# Fitting a nanobody to a Sorangium guanylate cyclase domain-containing protein

The starting design is a nanobody that sits across a largely helical surface of its target, a guanylate cyclase domain-containing protein from Sorangium.

Target sequence, possibly a single domain: MITDISAFSSSKLEIGSAVKVPSATVLFVDMRSSTRRAYELGAAKTYITMHSLLPALAHIVAEQNGYIVGFRGDGLFAVFGIDSNGNPSIGAKAVGTACQAGCYMVEAVEAAVNPILEAFDIPGDVAVGVGVDAGEIVITKIGLQGMWEITAYGDAVNRAAKLCSKGSGQVIVSTEAQTNIGTSKNGKLKISKYIPFDDNLFGQVVTSDASLLPAKMSLLG

Starting nanobody: QVQLVESGGGLVQPGGSLRLSCAASGITYDNNVMGWYRQAPGKQRELVARSSRSGRTKYADSVKGRFTISRDNDKSTVYLQMNSLKPEDTAVYYCNIVEVFSPFGDADTSWGQGTQVTVSS

A model of the two together, with the target as the first chain:
Amino acid sequence: MITDISAFSSSKLEIGSAVKVPSATVLFVDMRSSTRRAYELGAAKTYITMHSLLPALAHIVAEQNGYIVGFRGDGLFAVFGIDSNGNPSIGAKAVGTACQAGCYMVEAVEAAVNPILEAFDIPGDVAVGVGVDAGEIVITKIGLQGMWEITAYGDAVNRAAKLCSKGSGQVIVSTEAQTNIGTSKNGKLKISKYIPFDDNLFGQVVTSDASLLPAKMSLLG
Amino acid sequence: QVQLVESGGGLVQPGGSLRLSCAASGITYDNNVMGWYRQAPGKQRELVARSSRSGRTKYADSVKGRFTISRDNDKSTVYLQMNSLKPEDTAVYYCNIVEVFSPFGDADTSWGQGTQVTVSS
Repeated sequence: MITDISAFSSSKLEIGSAVKVPSATVLFVDMRSSTRRAYELGAAKTYITMHSLLPALAHIVAEQNGYIVGFRGDGLFAVFGIDSNGNPSIGAKAVGTACQAGCYMVEAVEAAVNPILEAFDIPGDVAVGVGVDAGEIVITKIGLQGMWEITAYGDAVNRAAKLCSKGSGQVIVSTEAQTNIGTSKNGKLKISKYIPFDDNLFGQVVTSDASLLPAKMSLLG
Repeated sequence: QVQLVESGGGLVQPGGSLRLSCAASGITYDNNVMGWYRQAPGKQRELVARSSRSGRTKYADSVKGRFTISRDNDKSTVYLQMNSLKPEDTAVYYCNIVEVFSPFGDADTSWGQGTQVTVSS
């Protein structure tokens, strides 16, 4: 089941109203080289590529208890560390979970999405970048009667998007947010190489030795 | 229900060769992709090589020119010939099949239990 932020009880927000969330974890994931691929492939194959990619990413968000804010062209934007009502819960303590979700996304693109495309004679060379940050956000209903969306704003949202753009087949977490990754049972995450992404700000590459492993698995079932 | 049986792993010296085999049973859909992935301790699982039923192949850059994937559709078996092995190739190697029902993410993915390859002097 795909879970998005509009399914919350907070979906009863009036247009123009907002909820301040003092601490949340934000994830962006986007396909690399999407403009070039779309130009080379044409509309039909691009359409097929997106319908193979985006549902797989969304499924992983849901399996890791994140909430999709929205699809953004060739990727998605999600929030972790809030409850099913859209209220604050563990906030920035969800950074480890979001980073693990990102690692699963990188794996699923290579091990499922790309083979699906290859089976239909579409190049199986899709790669994604993933950016993770944490901080204060505002969840709001923006738009007009009959034409609205629920979305989020904040510095953590902007920084996660910038981090997302810095890698290919990589998960990059801000150095500040990285401090929330503990040594718990899920402490199979490895933090390495520093990546500059903004003036005097750095991210770090995250990898995981936890994989999407049972002997048989359906990513979309 | 697809089941995958891997064989051919083991211990080998640098510069040596190994051939991995993976026999699949219970395949229900002809449009499928078989391949090999590997995972070293503390690292994320990575592609080694894939082959579609029609024989299209893809290789990780790190193995190009040294490894060759091949496929026997009549026996539902995929092979990985590994030459010029390096210590960096040490990992558990997993066989994989993706049965594709539609291009819209409607697929069934199955994995073998893995076979250890160790390259050391």

The binder's V33, V98, V100 and A107 cover a nonpolar helix face formed by target P115, I116, A119 and F120, while CDR3 reaches on to target Y47, I48 and H51. In CDR2, R50 and R56 form salt bridges with an acidic patch of target E110, E118 and D121.

Numbering runs sequentially along each chain, not by an antibody scheme. All edits are in the binder, and each mutant is built on and compared with the reference, the best design so far. The structures and binding effects are computed, not measured, and may be mistaken.

## CDR3 and the loops beside it

What does V33→F + G105→K do?

Predicted binding is far weaker. V33 in CDR1 rests on target P115 and A119, while G105 in CDR3 only grazes the target. The larger side chains may not fit, but the mutant has no reliable modelled placement, and neither edit can be singled out.

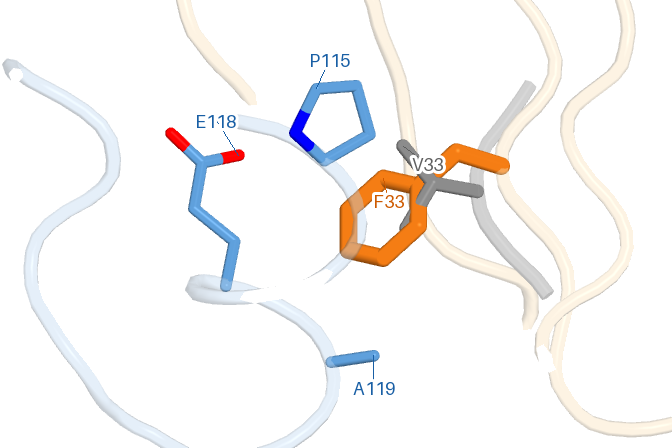
V33→F beside target P115, E118 and A119, with the old side chain gray, the new one orange and target residues blue. These views use one predicted model apiece and draw its polar contacts as dashes; a bond that most other predictions lack is treated as absent in the text.

Does D108→E in CDR3 matter?

The modelled interaction is about the same. Either acid lies against target K216, so the extra length seems to add little, and the edit is set aside.

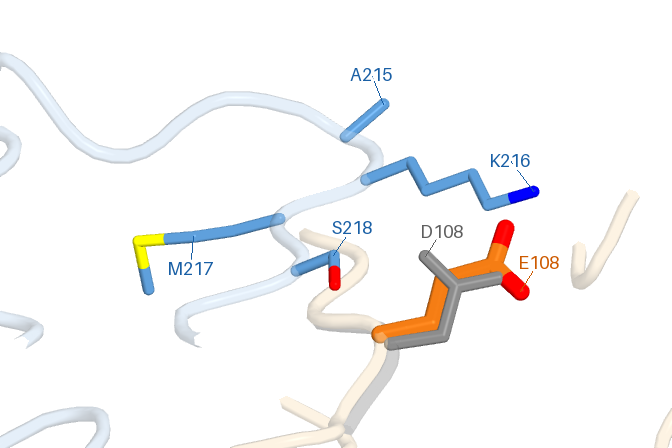
D108→E with target A215, K216, M217 and S218.

How does G105→Q fare?

It is predicted to impair binding. Glutamine reaches target P55 and L219 and makes a backbone hydrogen bond with target L220, so lost contact is not the explanation. A polar amide may be costly in these largely nonpolar surroundings.

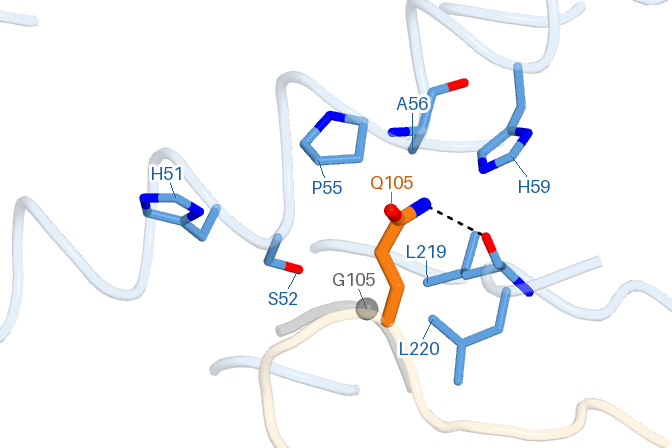
G105→Q with target S52, P55, L219 and L220.

What comes of V98→L + F104→L, both in CDR3?

Predicted binding hardly changes. L98 keeps target P115 and adds I116, while L104 keeps target Y47 and H51 but loses I48. The nanobody also shifts and rearranges its framework contacts, so gains and losses may cancel.

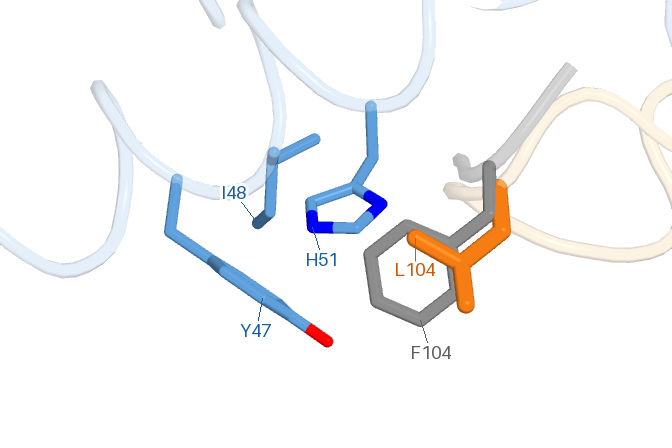
F104→L with target Y47, I48 and H51.

And S54→R + A107→V + T109→N?

This mutant is level by the score, and the starting design remains the reference. Neither residue at CDR2 position 54 holds a lasting contact. In CDR3, valine meets target I116 as alanine does, and asparagine, like threonine, only skims the surface.

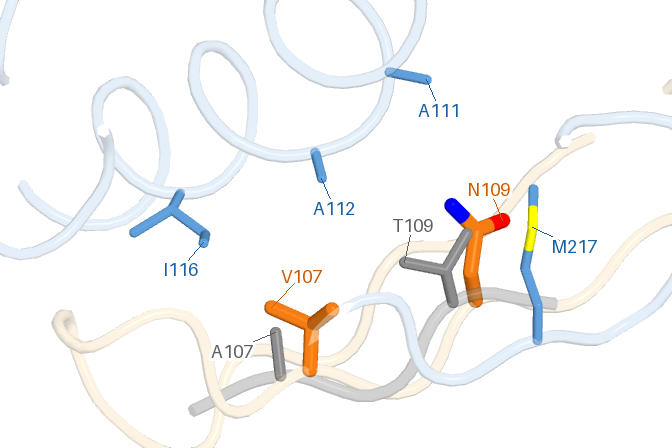
T109→N and A107→V with target A111, A112, I116 and M217.

What happens with G105→F + T109→I?

The pair is predicted to improve binding and enters the reference. Where glycine offers no side chain, F105 lies against target S52, P55, A56, H59 and L219. I109 settles on target A112, which threonine only brushes. Both plausibly bury nonpolar surface, though their shares cannot be separated.

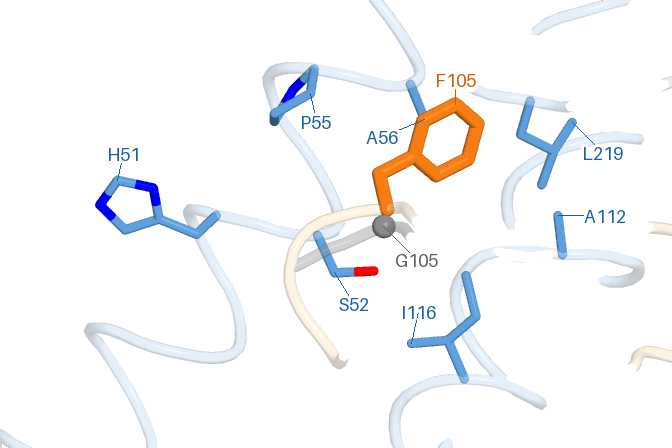
G105→F with target S52, P55, A56 and L219.

How does F104→Y + F105→A + S110→L compare?

It is inferior by the score. Y104 keeps target H51 but loses Y47 and L219. A105 gives up target P55, A56 and H59, though it gains a backbone hydrogen bond with L220, and binder L110 finds no stable partner. Losing the ring at 105 is a plausible cause, but the other edits may contribute.

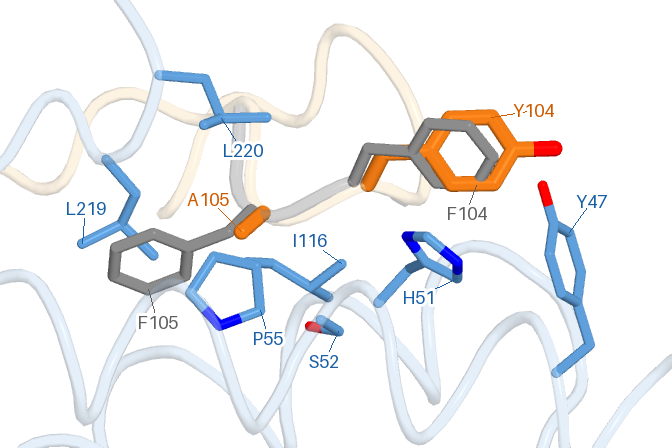
F105→A and F104→Y with target Y47, H51, P55 and L220.

## CDR2 and the acidic patch

What is the effect of R56→D + F105→L + A107→V?

It is computed to be roughly neutral, so the reference stays. D56 replaces a salt bridge to target D121 with a nearby like charge. L105 retains only target P55 and A56, and V107 keeps target I116 but loses a backbone hydrogen bond to L219. The contacts do not explain why these losses cost so little.

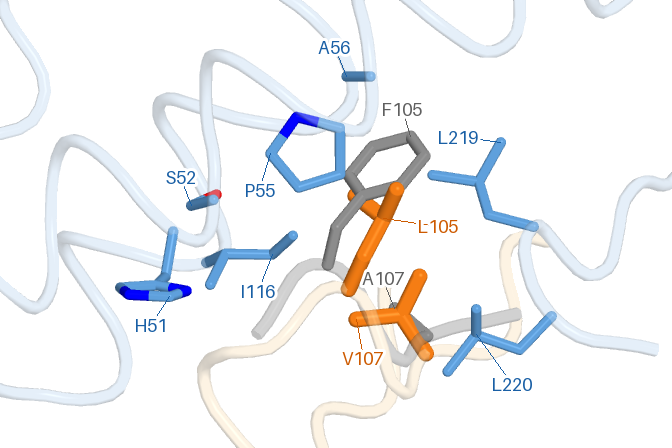
F105→L and A107→V with target P55, A56, I116 and L219.

What about K58→Q alone?

The modelled interaction gets stronger, and Q58 joins the reference. Lysine only hydrogen-bonds to the backbone of target G124. Glutamine keeps that bond, adds one to target E118 and fits against both residues. Nearby, binder S54 gains a hydrogen bond to target D121 and binder R56 a salt bridge to target E118, while some framework contacts lapse. A well-placed amide appears to serve better here than a positive charge.

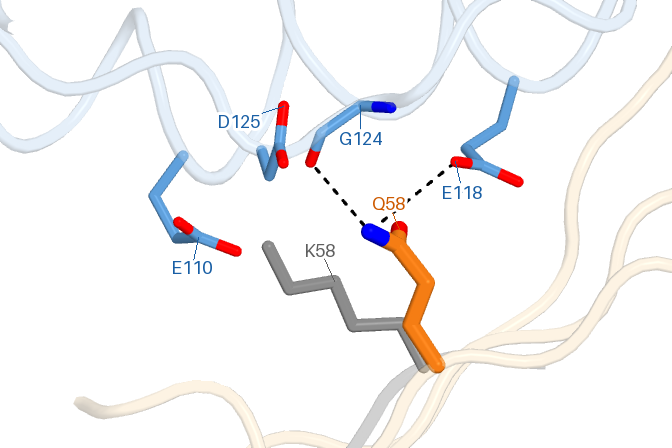
K58→Q with target E110, E118, G124 and D125.

Where does R50→K + F104→M lead?

It is computed to be strongly unfavorable. R50 holds target E110 through a salt bridge and a bond to its backbone, and touches target P115. Lysine trades all this for a hydrogen bond to the backbone of target G124. M104 loses target L219, and the hydrogen bonds from binder S54 and Q58 to the acidic patch disappear. Disruption across CDR2 may be responsible, though neither edit is tested alone.

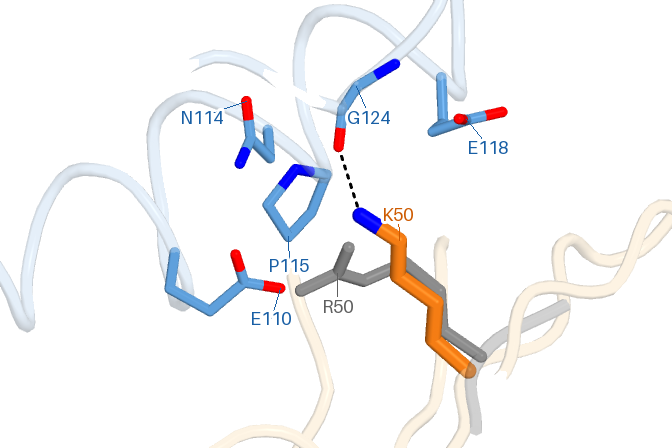
R50→K with target E110, P115, E118 and G124.

## The nonpolar helix face and its borders

Does V98→A make a difference?

Predicted binding is weaker. Valine sits on target P115, which alanine scarcely reaches. That nonpolar contact appears to outweigh a new hydrogen bond from binder N31 to the backbone of target A119.

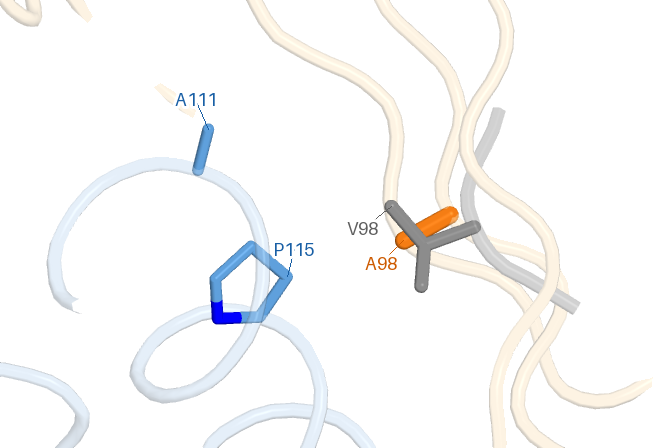
V98→A with target A111 and P115.

How does S54→N + V98→P + F105→L turn out?

It is far inferior by the score, with no dependable bound arrangement. In the reference, these positions engage target D121, P115 and the surface around A56, respectively. Since L105 is tolerated in an earlier mutant, suspicion falls more on proline distorting the base of CDR3, although N54 may also matter.

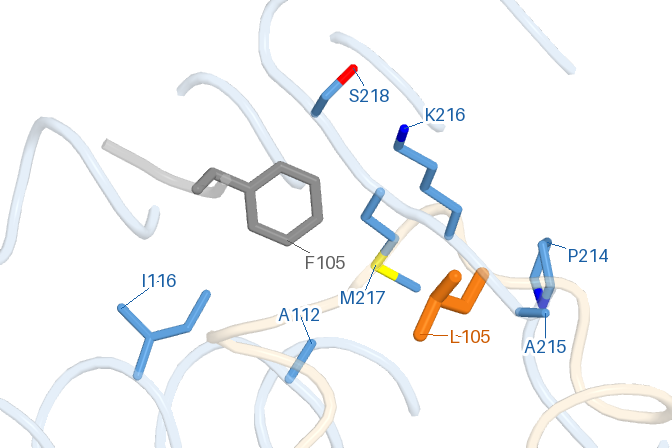
F105→L laid onto the reference's pose, with target A112, I116 and M217.

What follows from N31→F + Q58→E + I109→L?

The modelled interaction gets much weaker. F31 in CDR1 makes fuller contact with target A119 and F120, but E58 loses glutamine's hydrogen bonds and puts a negative charge beside target E118. L109 loses the packing on target A112 and a backbone hydrogen bond with A215. Repulsion and a looser CDR3 could both contribute.

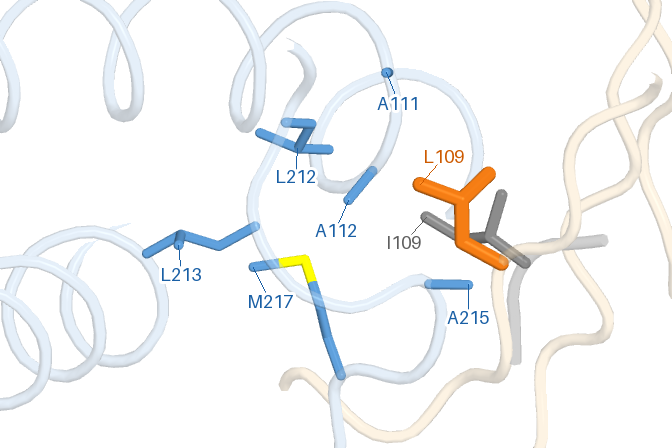
I109→L with target A111, A112 and A215.

What does R50→H + A107→F + D108→E do?

Predicted binding is stronger, and all three edits are kept. F107 retains alanine's contact with target I116 and its backbone bond with M217, and adds packing on target A112 and M217. E108 stays on target K216. H50 leaves target E110 and P115 to lie against E118, so arginine's salt bridge is apparently dispensable in this setting. Because D108→E alone is neutral earlier, the gain more likely comes from the other edits.

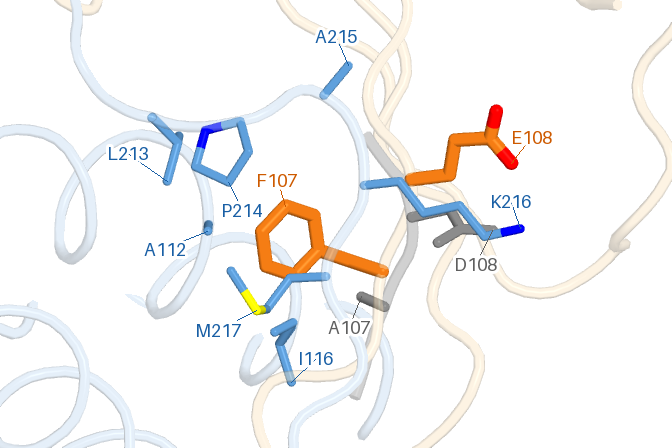
A107→F and D108→E with target A112, I116, K216 and M217.

## The whole interface

The best design carries R50→H + K58→Q + G105→F + A107→F + D108→E + T109→I. Its predicted binding is far stronger than the starting design's, and its interface is modelled with confidence.

Final nanobody: QVQLVESGGGLVQPGGSLRLSCAASGITYDNNVMGWYRQAPGKQRELVAHSSRSGRTQYADSVKGRFTISRDNDKSTVYLQMNSLKPEDTAVYYCNIVEVFSPFFDFEISWGQGTQVTVSS

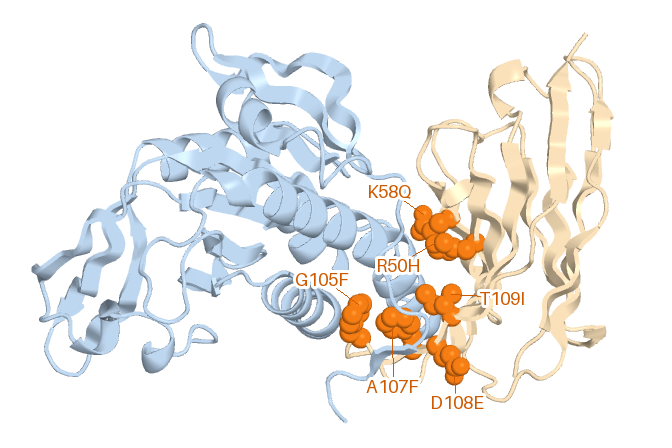
The final complex, with the target pale blue, the binder pale orange and side chains that differ from the start as orange spheres.

What does this target want from a binder?

The predictions favor nonpolar cover for the target's helix face from A112 to F120 and the surface beside it. The binder supplies valines at 33, 98 and 100, proline at 103, phenylalanines at 104, 105 and 107, and isoleucine at 109, although the last three are supported only by combined edits. CDR3 also pairs its backbone with target A215 and M217, and either acid at 108 suits target K216.

At the acidic patch, the predictions favor hydrogen-bond donors, most clearly binder Q58, accompanied by S54 and R56. They argue against alanine at 98 and glutamine at 105. Less certainly, because other edits come with them, they disfavor phenylalanine at 33, lysine at 50, glutamate at 58, proline at 98, and lysine or alanine at 105.